The target is bacterial ribose-5-phosphate isomerase B.

Target sequence: MKEEFIYIGSDHGGFSLKQVIKDCLDRKGILYKDVGSDSAEIVRYPTYAEEVALAVSEHRATRGILICSTGIGMSIVANRFKGVRASLCTDSYMGKITRAHNDSNILCLGGKITGELEAVDILENWLTTEFEGGRHTISLGLIEELDCNGK

Starting minibinder sequence: GHRKLSPEEEEAVLRRYEAEFERLFREAGGDEARIVDAFLDLFEEVKRRYGKPVAYKFFNRVWQKIDLKDKELSRELMERFYEIKRQ

Co-folded model of the target and the binder:
Amino acid sequence: MKEEFIYIGSDHGGFSLKQVIKDCLDRKGILYKDVGSDSAEIVRYPTYAEEVALAVSEHRATRGILICSTGIGMSIVANRFKGVRASLCTDSYMGKITRAHNDSNILCLGGKITGELEAVDILENWLTTEFEGGRHTISLGLIEELDCNGK
Amino acid sequence: GHRKLSPEEEEAVLRRYEAEFERLFREAGGDEARIVDAFLDLFEEVKRRYGKPVAYKFFNRVWQKIDLKDKELSRELMERFYEIKRQ
């Protein structure tokens, strides 16, 4: 089994769902660092997206989880970082496929969009599904070329 | 008997063991080997008395506090945690 160290962050819109996700990680015995925010009070989501994305980009964390109201803003910011493949998932099939086909290393969720039960199903698939390799490696290579060309 | 706890009972257990670790941490006087041994001993005790999910929650809560202060110690504890899980 590979060692997991997950960075998790949210803004105010994702704060409540973040607690549900942390409880799930606790029950599974997966170590994580909660980078904030620490309350449901309004904060600016790019700060938390940056901290998680940088940790994944620099391999200080194995994967990341980012939660805001819809998850969209988190994915936009996180994908600005080299080597980050952040996926907004709204159902458990997406959680499975983004791992299997895209080797997703950051999961984005919408705390005002996705209910707690669906979010846990998404997380479980995203945590446990292996990257399939093969033809999907070609697509990842093209994405990495964008990083090397300064994009 | 059964070891299932209410949320309030679980929180009380976690707070009690966290306080005990803080006491042992202070007593160790910076001796990292003593800190590691104390934490792992408490983790095993929580696991024996309350089961794996409560013990994992205890580990995570203390480990995050250590990680804020001492990255080398937190890394060592992370490695030991996953070694234990693999057994």

All structures and binding changes described here are predictions, not measurements.

Problem: Binder Asn60 hydrogen-bonds to target Asp26 and the backbone of Ile30 and Tyr32, and rests against Leu31 and Tyr32. Is the p.Asn60Met design predicted to bind more strongly than the start?

Solution: No, it is predicted to bind far more weakly, and no reliable complex emerges. Methionine probably cannot replace the amide's hydrogen bonds. The start remains the working design.

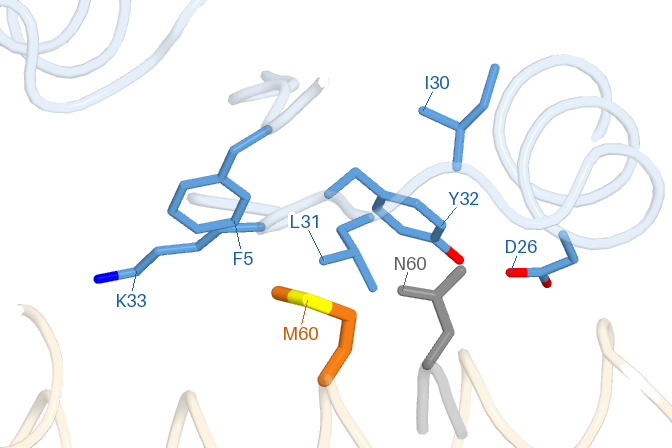
Binder p.Asn60Met, with the old side chain gray, the new one orange, and target residues including Asp26, Ile30 and Tyr32 blue. Dashes in these pictures mark polar contacts in a single prediction; the description keeps to bonds found in a majority of the models.

Problem: Binder Tyr56 touches target Lys28 and Gly29, binder Lys85 hydrogen-bonds to their backbone, and binder Met78 meets target Phe5 and Leu31. Do p.Tyr56Leu, p.Met78Pro and p.Lys85Ile together strengthen the binder's hold?

Solution: No, predicted binding gets weaker, and the binder's placement is uncertain. Proline may distort the binder's fourth helix, but no mutation can be singled out.

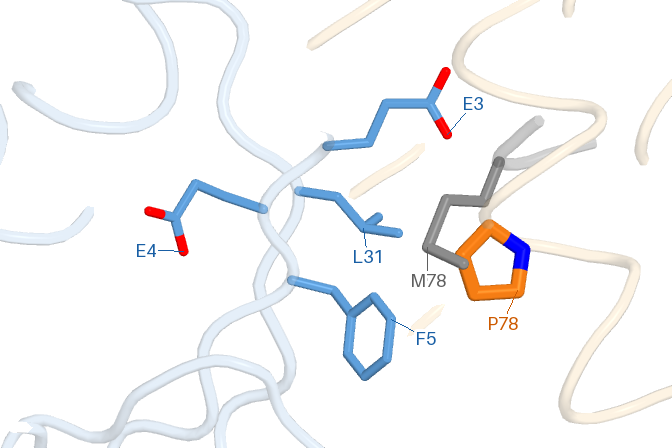
Binder p.Met78Pro with target Phe5 and Leu31.

Problem: Binder Lys85 hydrogen-bonds to the backbone of target Lys28 and Gly29. Is p.Lys85Arg affinity-enhancing, affinity-reducing or affinity-neutral?

Solution: Affinity-neutral, as predicted, so it is not adopted. Arginine touches target Gly29 and bonds to its backbone, suggesting that one long hydrogen-bond donor can replace another here.

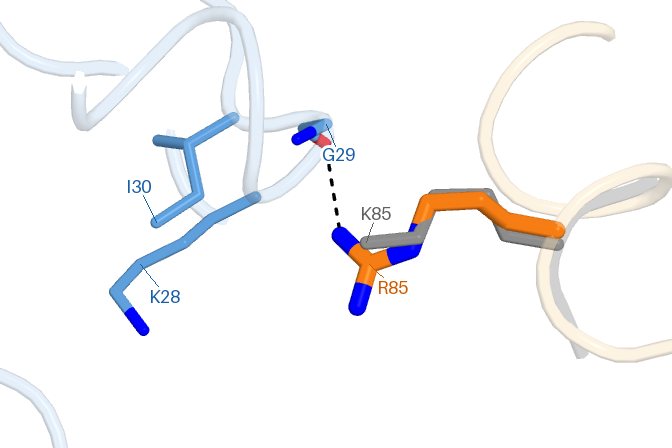
Binder p.Lys85Arg with target Lys28 and Gly29.

Problem: Binder Tyr56 lies against target Lys28 and Gly29. Can I order p.Tyr56His without worrying about losing binding?

Solution: No, predicted binding drops sharply, leaving no dependable structure. A smaller, more polar ring may cover this patch poorly.

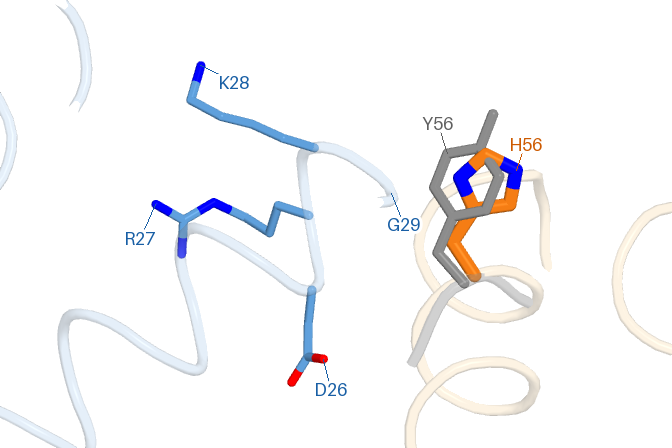
Binder p.Tyr56His, overlaid on the earlier pose, with target Lys28 and Gly29.

Problem: Binder Lys57 salt-bridges to target Asp23 and touches Asp26, binder Phe59 meets target Leu31, and binder Arg86 grazes target Met1 and Glu3. With p.Lys57Arg, p.Phe59Leu and p.Arg86Tyr, is binding tighter or looser than in the working design?

Solution: Neither; it is predicted to be about equal, and the mutations are left behind. Binder Arg57 pairs with both target aspartates but approaches the target's positive Arg27, perhaps cancelling any gain. Binder Leu59 still meets target Leu31, and binder Tyr86 rests on target Met1.

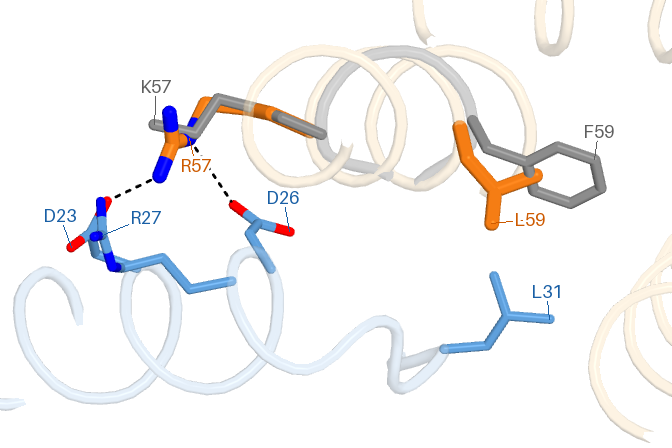
Binder p.Lys57Arg and p.Phe59Leu with target Asp23, Asp26, Arg27 and Leu31.

Problem: Binder Tyr56 touches target Lys28 and Gly29, and binder Met78 touches target Phe5 and Leu31. Binder Tyr82 contacts target Glu3, Glu4 and Leu31, bonding to the backbone of Glu4 and Leu31. How do p.Tyr56Leu, p.Met78Trp and p.Tyr82Ile affect recognition?

Solution: Predicted recognition suffers, and the new contacts are uncertain. Tryptophan may crowd the interface, while isoleucine lacks tyrosine's hydroxyl, but their effects cannot be separated.

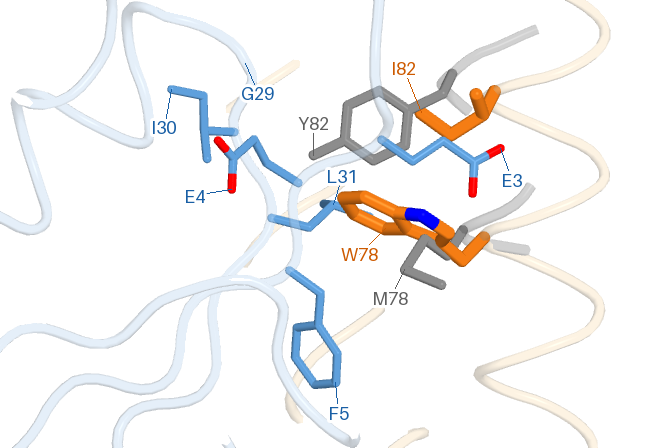
Binder p.Met78Trp and p.Tyr82Ile, overlaid on the earlier pose, with target Glu4, Phe5 and Leu31.

Problem: Binder Tyr56 and Lys85 engage target Lys28 and Gly29, while binder Lys71 sits near the like-charged target Lys33. Is a design with p.Tyr56Ile, p.Lys71Ile and p.Lys85Gln predicted to bind more strongly?

Solution: Yes, it is predicted to, and it becomes the working design. Binder Ile56 touches target Asp26 and Gly29, binder Gln85 bonds to the target's Gly29 backbone, and binder Ile71 makes no lasting contact. Binder Trp63 and Gln64 gain bonds to the target's Tyr32 backbone, although salt bridges to target Asp23 and Lys33 disappear. Better fit and less repulsion could both contribute.

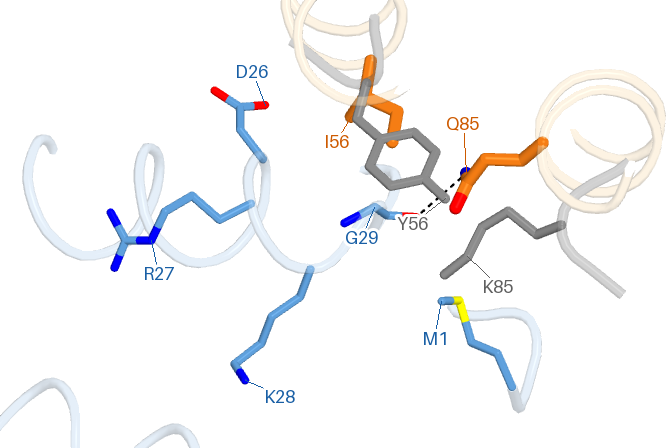
Binder p.Tyr56Ile and p.Lys85Gln with target Asp26, Lys28 and Gly29.

Problem: Phe43, in the binder's second helix, has no consistent contact with the target. Does p.Phe43Leu strengthen the binder's hold?

Solution: Yes, it strengthens predicted binding and joins the working design. Leucine makes no lasting contact either, and binder Gln64 and Gln85 lose their bonds to target Tyr32 and Gly29, respectively. The contacts do not explain the gain.

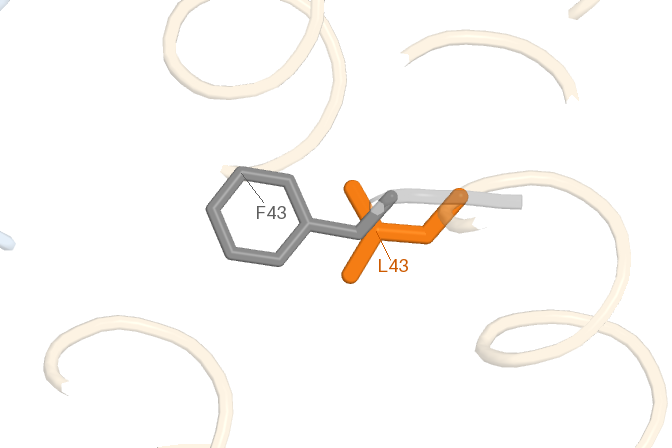
Binder p.Phe43Leu, with no target residue close enough to draw.

Problem: Binder Phe81 covers target Gly29, Ile30 and Leu31, binder Gln85 touches target Gly29, and binder Arg86 now salt-bridges to target Glu3. Is the combination of p.Phe81Gln, p.Gln85His and p.Arg86Ala affinity-enhancing, affinity-reducing or affinity-neutral?

Solution: Strongly affinity-reducing in the prediction, with no trustworthy arrangement of the chains. Losing both the aromatic cover and the salt bridge is a plausible cause.

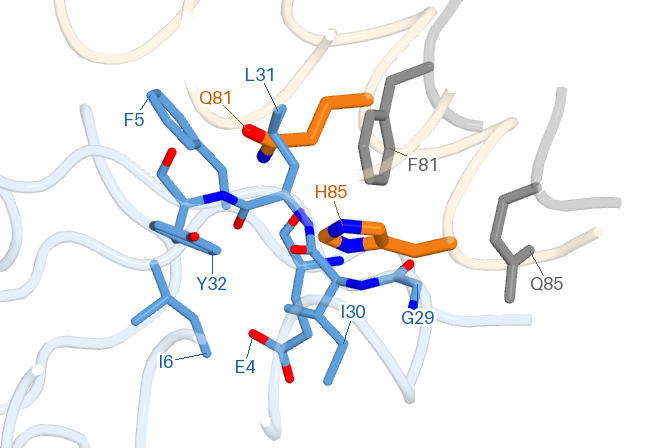
Binder p.Phe81Gln and p.Gln85His, overlaid on the earlier pose, with target Gly29, Ile30 and Leu31.

Problem: Binder Lys57 touches target Asp26, binder Asn60 bonds to target Asp26, Ile30 and Tyr32, and binder Phe81 covers target Gly29 through Leu31. Can I order p.Lys57Gly, p.Asn60Thr and p.Phe81Trp together without risking binding?

Solution: No, binding is expected to fall steeply. The binder shifts, and its Gly57 and Thr60 lose steady contact, although its Trp81 bonds to the target's Gly29 backbone. Threonine may be too short to reach asparagine's partners, and glycine may loosen the helix.

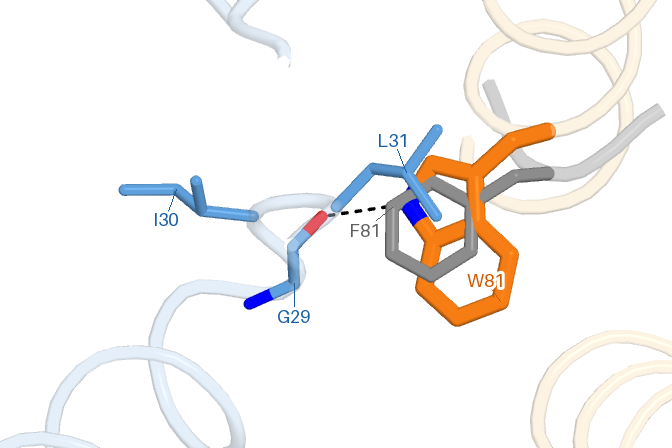
Binder p.Phe81Trp with target Gly29, Ile30 and Leu31.

Problem: Binder Ile56 sits against target Asp26 and Gly29. Does the p.Ile56Tyr variant bind more tightly or more loosely than the working design?

Solution: Far more loosely, according to the prediction. Tyrosine touches target Gly29 but not Asp26, and binder Gln85 trades packing against target Gly29 for a backbone hydrogen bond. This reversal isolates the value of isoleucine, whose compact, branched shape probably fits better than a ring.

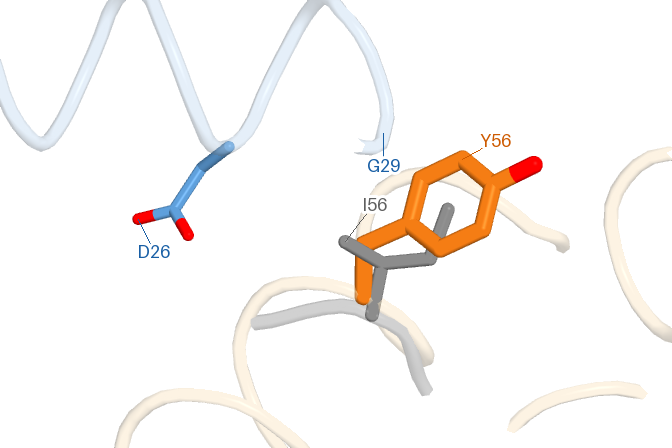
Binder p.Ile56Tyr with target Asp26 and Gly29.

Problem: Binder Gln64 touches target Lys33 and Asp34 and bonds to the latter's backbone. Binder Ile71 has no steady partner, and binder Gln85 touches target Gly29. What do p.Gln64Asn, p.Ile71Lys and p.Gln85Lys do to recognition?

Solution: Predicted recognition improves, and all three enter the working design. Binder Asn64 bonds to the backbone of target Tyr32 and Asp34, and binder Lys85 to that of target Lys28 and Gly29. Binder Lys71 stays unengaged, while binder Tyr82 loses its bond to target Leu31. The shorter amide and restored Lys85 may suit the target's backbone better, though neither is tested alone.

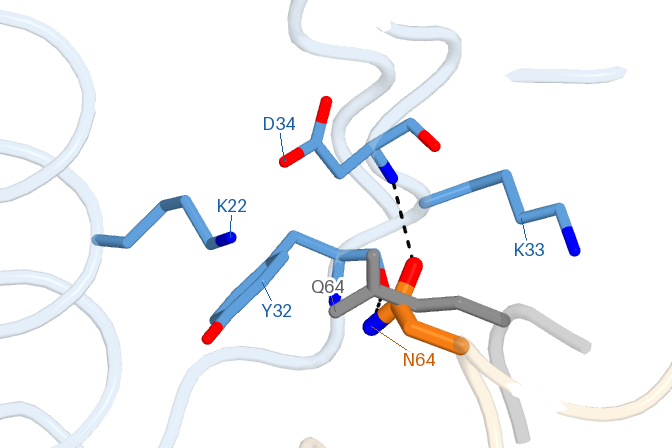
Binder p.Gln64Asn with target Tyr32, Lys33 and Asp34.

Problem: Binder Asn64 bonds to target Tyr32 and Asp34, binder Ile66 brushes target Lys33 from a loop, and binder Lys85 bonds to target Lys28 and Gly29. Is a design with p.Asn64Met, p.Ile66Tyr and p.Lys85His predicted to bind more strongly?

Solution: No, its predicted binding is much weaker. Binder Met64 contacts target Phe5, Tyr32 and Lys33 without hydrogen bonds, while the binder's Tyr66 and His85 make little or no contact. Binder Trp63 also loses its hold on target Leu31 and Tyr32. A regained salt bridge from binder Asp67 to target Lys33 apparently cannot offset these losses.

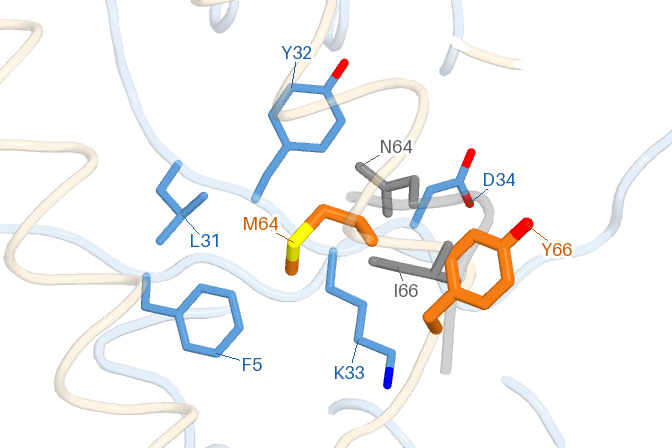
Binder p.Asn64Met and p.Ile66Tyr with target Phe5, Tyr32 and Lys33.

Problem: Binder Lys57 leans on target Asp26. Does p.Lys57Glu strengthen the binder's grip?

Solution: No, predicted binding becomes far weaker, with no settled placement. Target Asp23 and Asp26 probably repel glutamate, which fits the earlier tolerance of arginine here.

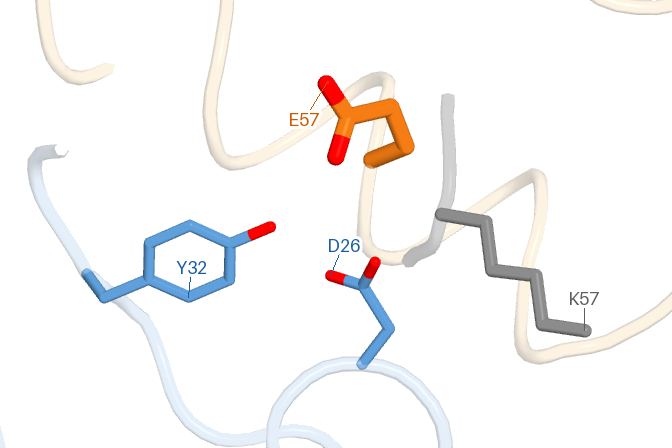
Binder p.Lys57Glu with target Asp26 and Tyr32.

Problem: Binder Asn60 bonds to target Asp26 and the backbone of Ile30 and Tyr32. Is p.Asn60Glu affinity-enhancing, affinity-reducing or affinity-neutral?

Solution: Severely affinity-reducing, as computed, and the contacts cannot be assigned. Glutamate brings negative charge toward target Asp26. Like methionine and threonine, it also lacks the amide that this site seems to need.

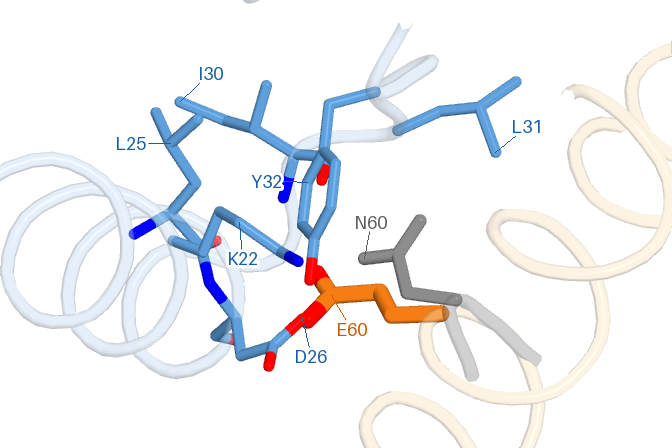
Binder p.Asn60Glu, overlaid on the earlier pose, with target Asp26, Ile30 and Tyr32.

Problem: Binder Trp63 covers target Phe5 and Leu31 and bonds to the target's Tyr32 backbone. Can I order p.Trp63Val without fear of losing binding?

Solution: No, modelled binding drops greatly, and no reliable complex emerges. Valine is probably too small to cover this hydrophobic patch, and its side chain cannot hydrogen-bond.

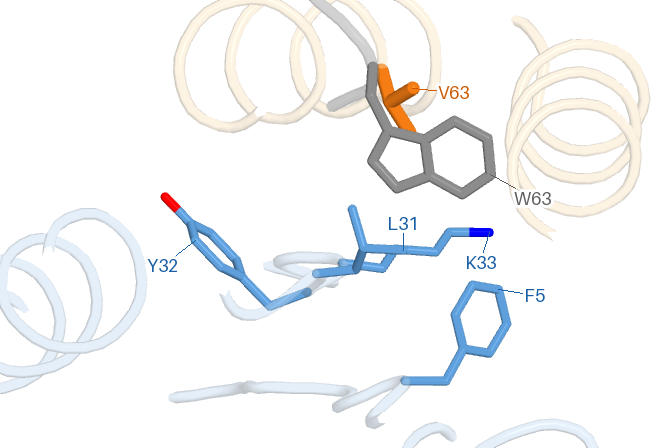
Binder p.Trp63Val with target Phe5, Leu31 and Tyr32.

Problem: Binder Phe81 lies across target Gly29, Ile30 and Leu31. Does p.Phe81Tyr make binding tighter or looser than in the working design?

Solution: Much looser, by prediction. Tyrosine bonds to the target's Gly29 backbone and still touches Gly29 and Leu31, but no longer Ile30. Accommodating the hydroxyl may cost more than its bond returns, though these small changes hardly explain so large a loss.

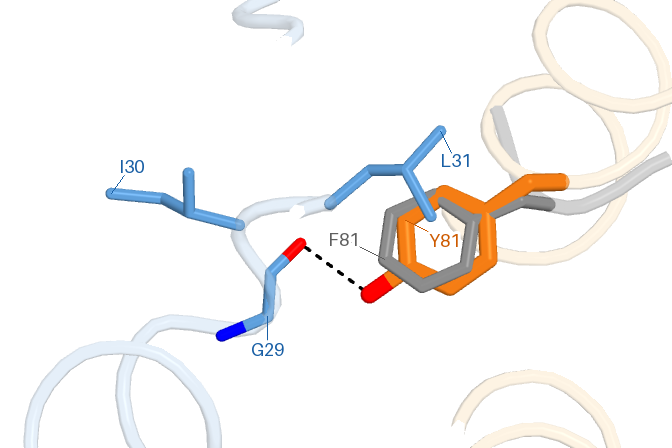
Binder p.Phe81Tyr with target Gly29, Ile30 and Leu31.

Problem: Binder Trp63 engages target Phe5, Leu31 and Tyr32, and binder Asn64 bonds to target Tyr32 and Asp34. Binder Tyr82 touches target Glu3 and Leu31 and bonds to the target's Glu4 backbone. How does recognition respond to p.Trp63Ile, p.Asn64Glu and p.Tyr82Trp?

Solution: Predicted recognition suffers badly, and the binder's position is unresolved. Disrupted bonds to the target's backbone and poorer hydrophobic fit may share the blame.

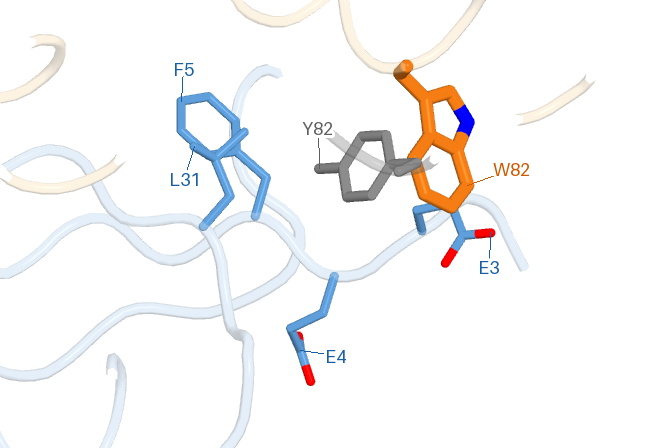
Binder p.Tyr82Trp, overlaid on the earlier pose, with target Glu3, Glu4 and Leu31.

The best design overall carries p.Phe43Leu, p.Tyr56Ile and p.Gln64Asn. It is predicted to bind far better than the start, through a confidently modelled interface.

Final sequence: GHRKLSPEEEEAVLRRYEAEFERLFREAGGDEARIVDAFLDLLEEVKRRYGKPVAIKFFNRVWNKIDLKDKELSRELMERFYEIKRQ

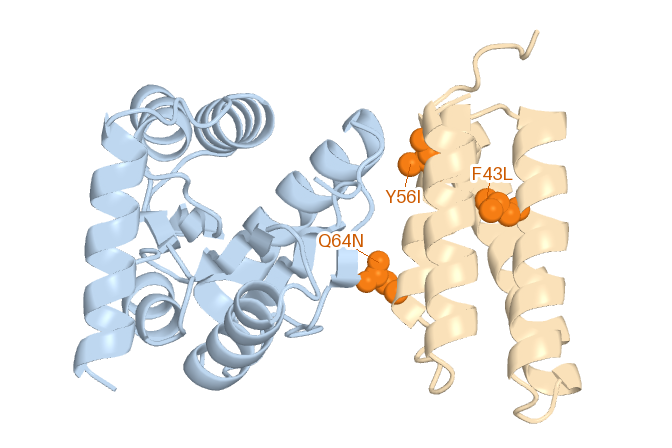
The final complex, with the target pale blue, the binder pale orange, and side chains that differ from the start as orange spheres.

The predictions favor a binder that covers target Phe5 and Leu31 and hydrogen-bonds to the target's backbone between Lys28 and Asp34. The binder's third and fourth helices supply the cover through Trp63, Met78, Phe81, Tyr82 and Phe59, the last of which seems replaceable by leucine. For the backbone bonds, they favor short amides at binder positions 60 and 64 and a long donor, lysine or arginine, at 85. They also favor isoleucine at binder position 56, a positive charge at 57 and, for unexplained reasons, leucine at 43.

In the binder, the predictions argue against negative charge at 57 or 60, methionine at 60, tyrosine or histidine at 56, a small side chain at 63 and an added hydroxyl at 81. An extra hydrogen bond or salt bridge does not by itself ensure better predicted binding.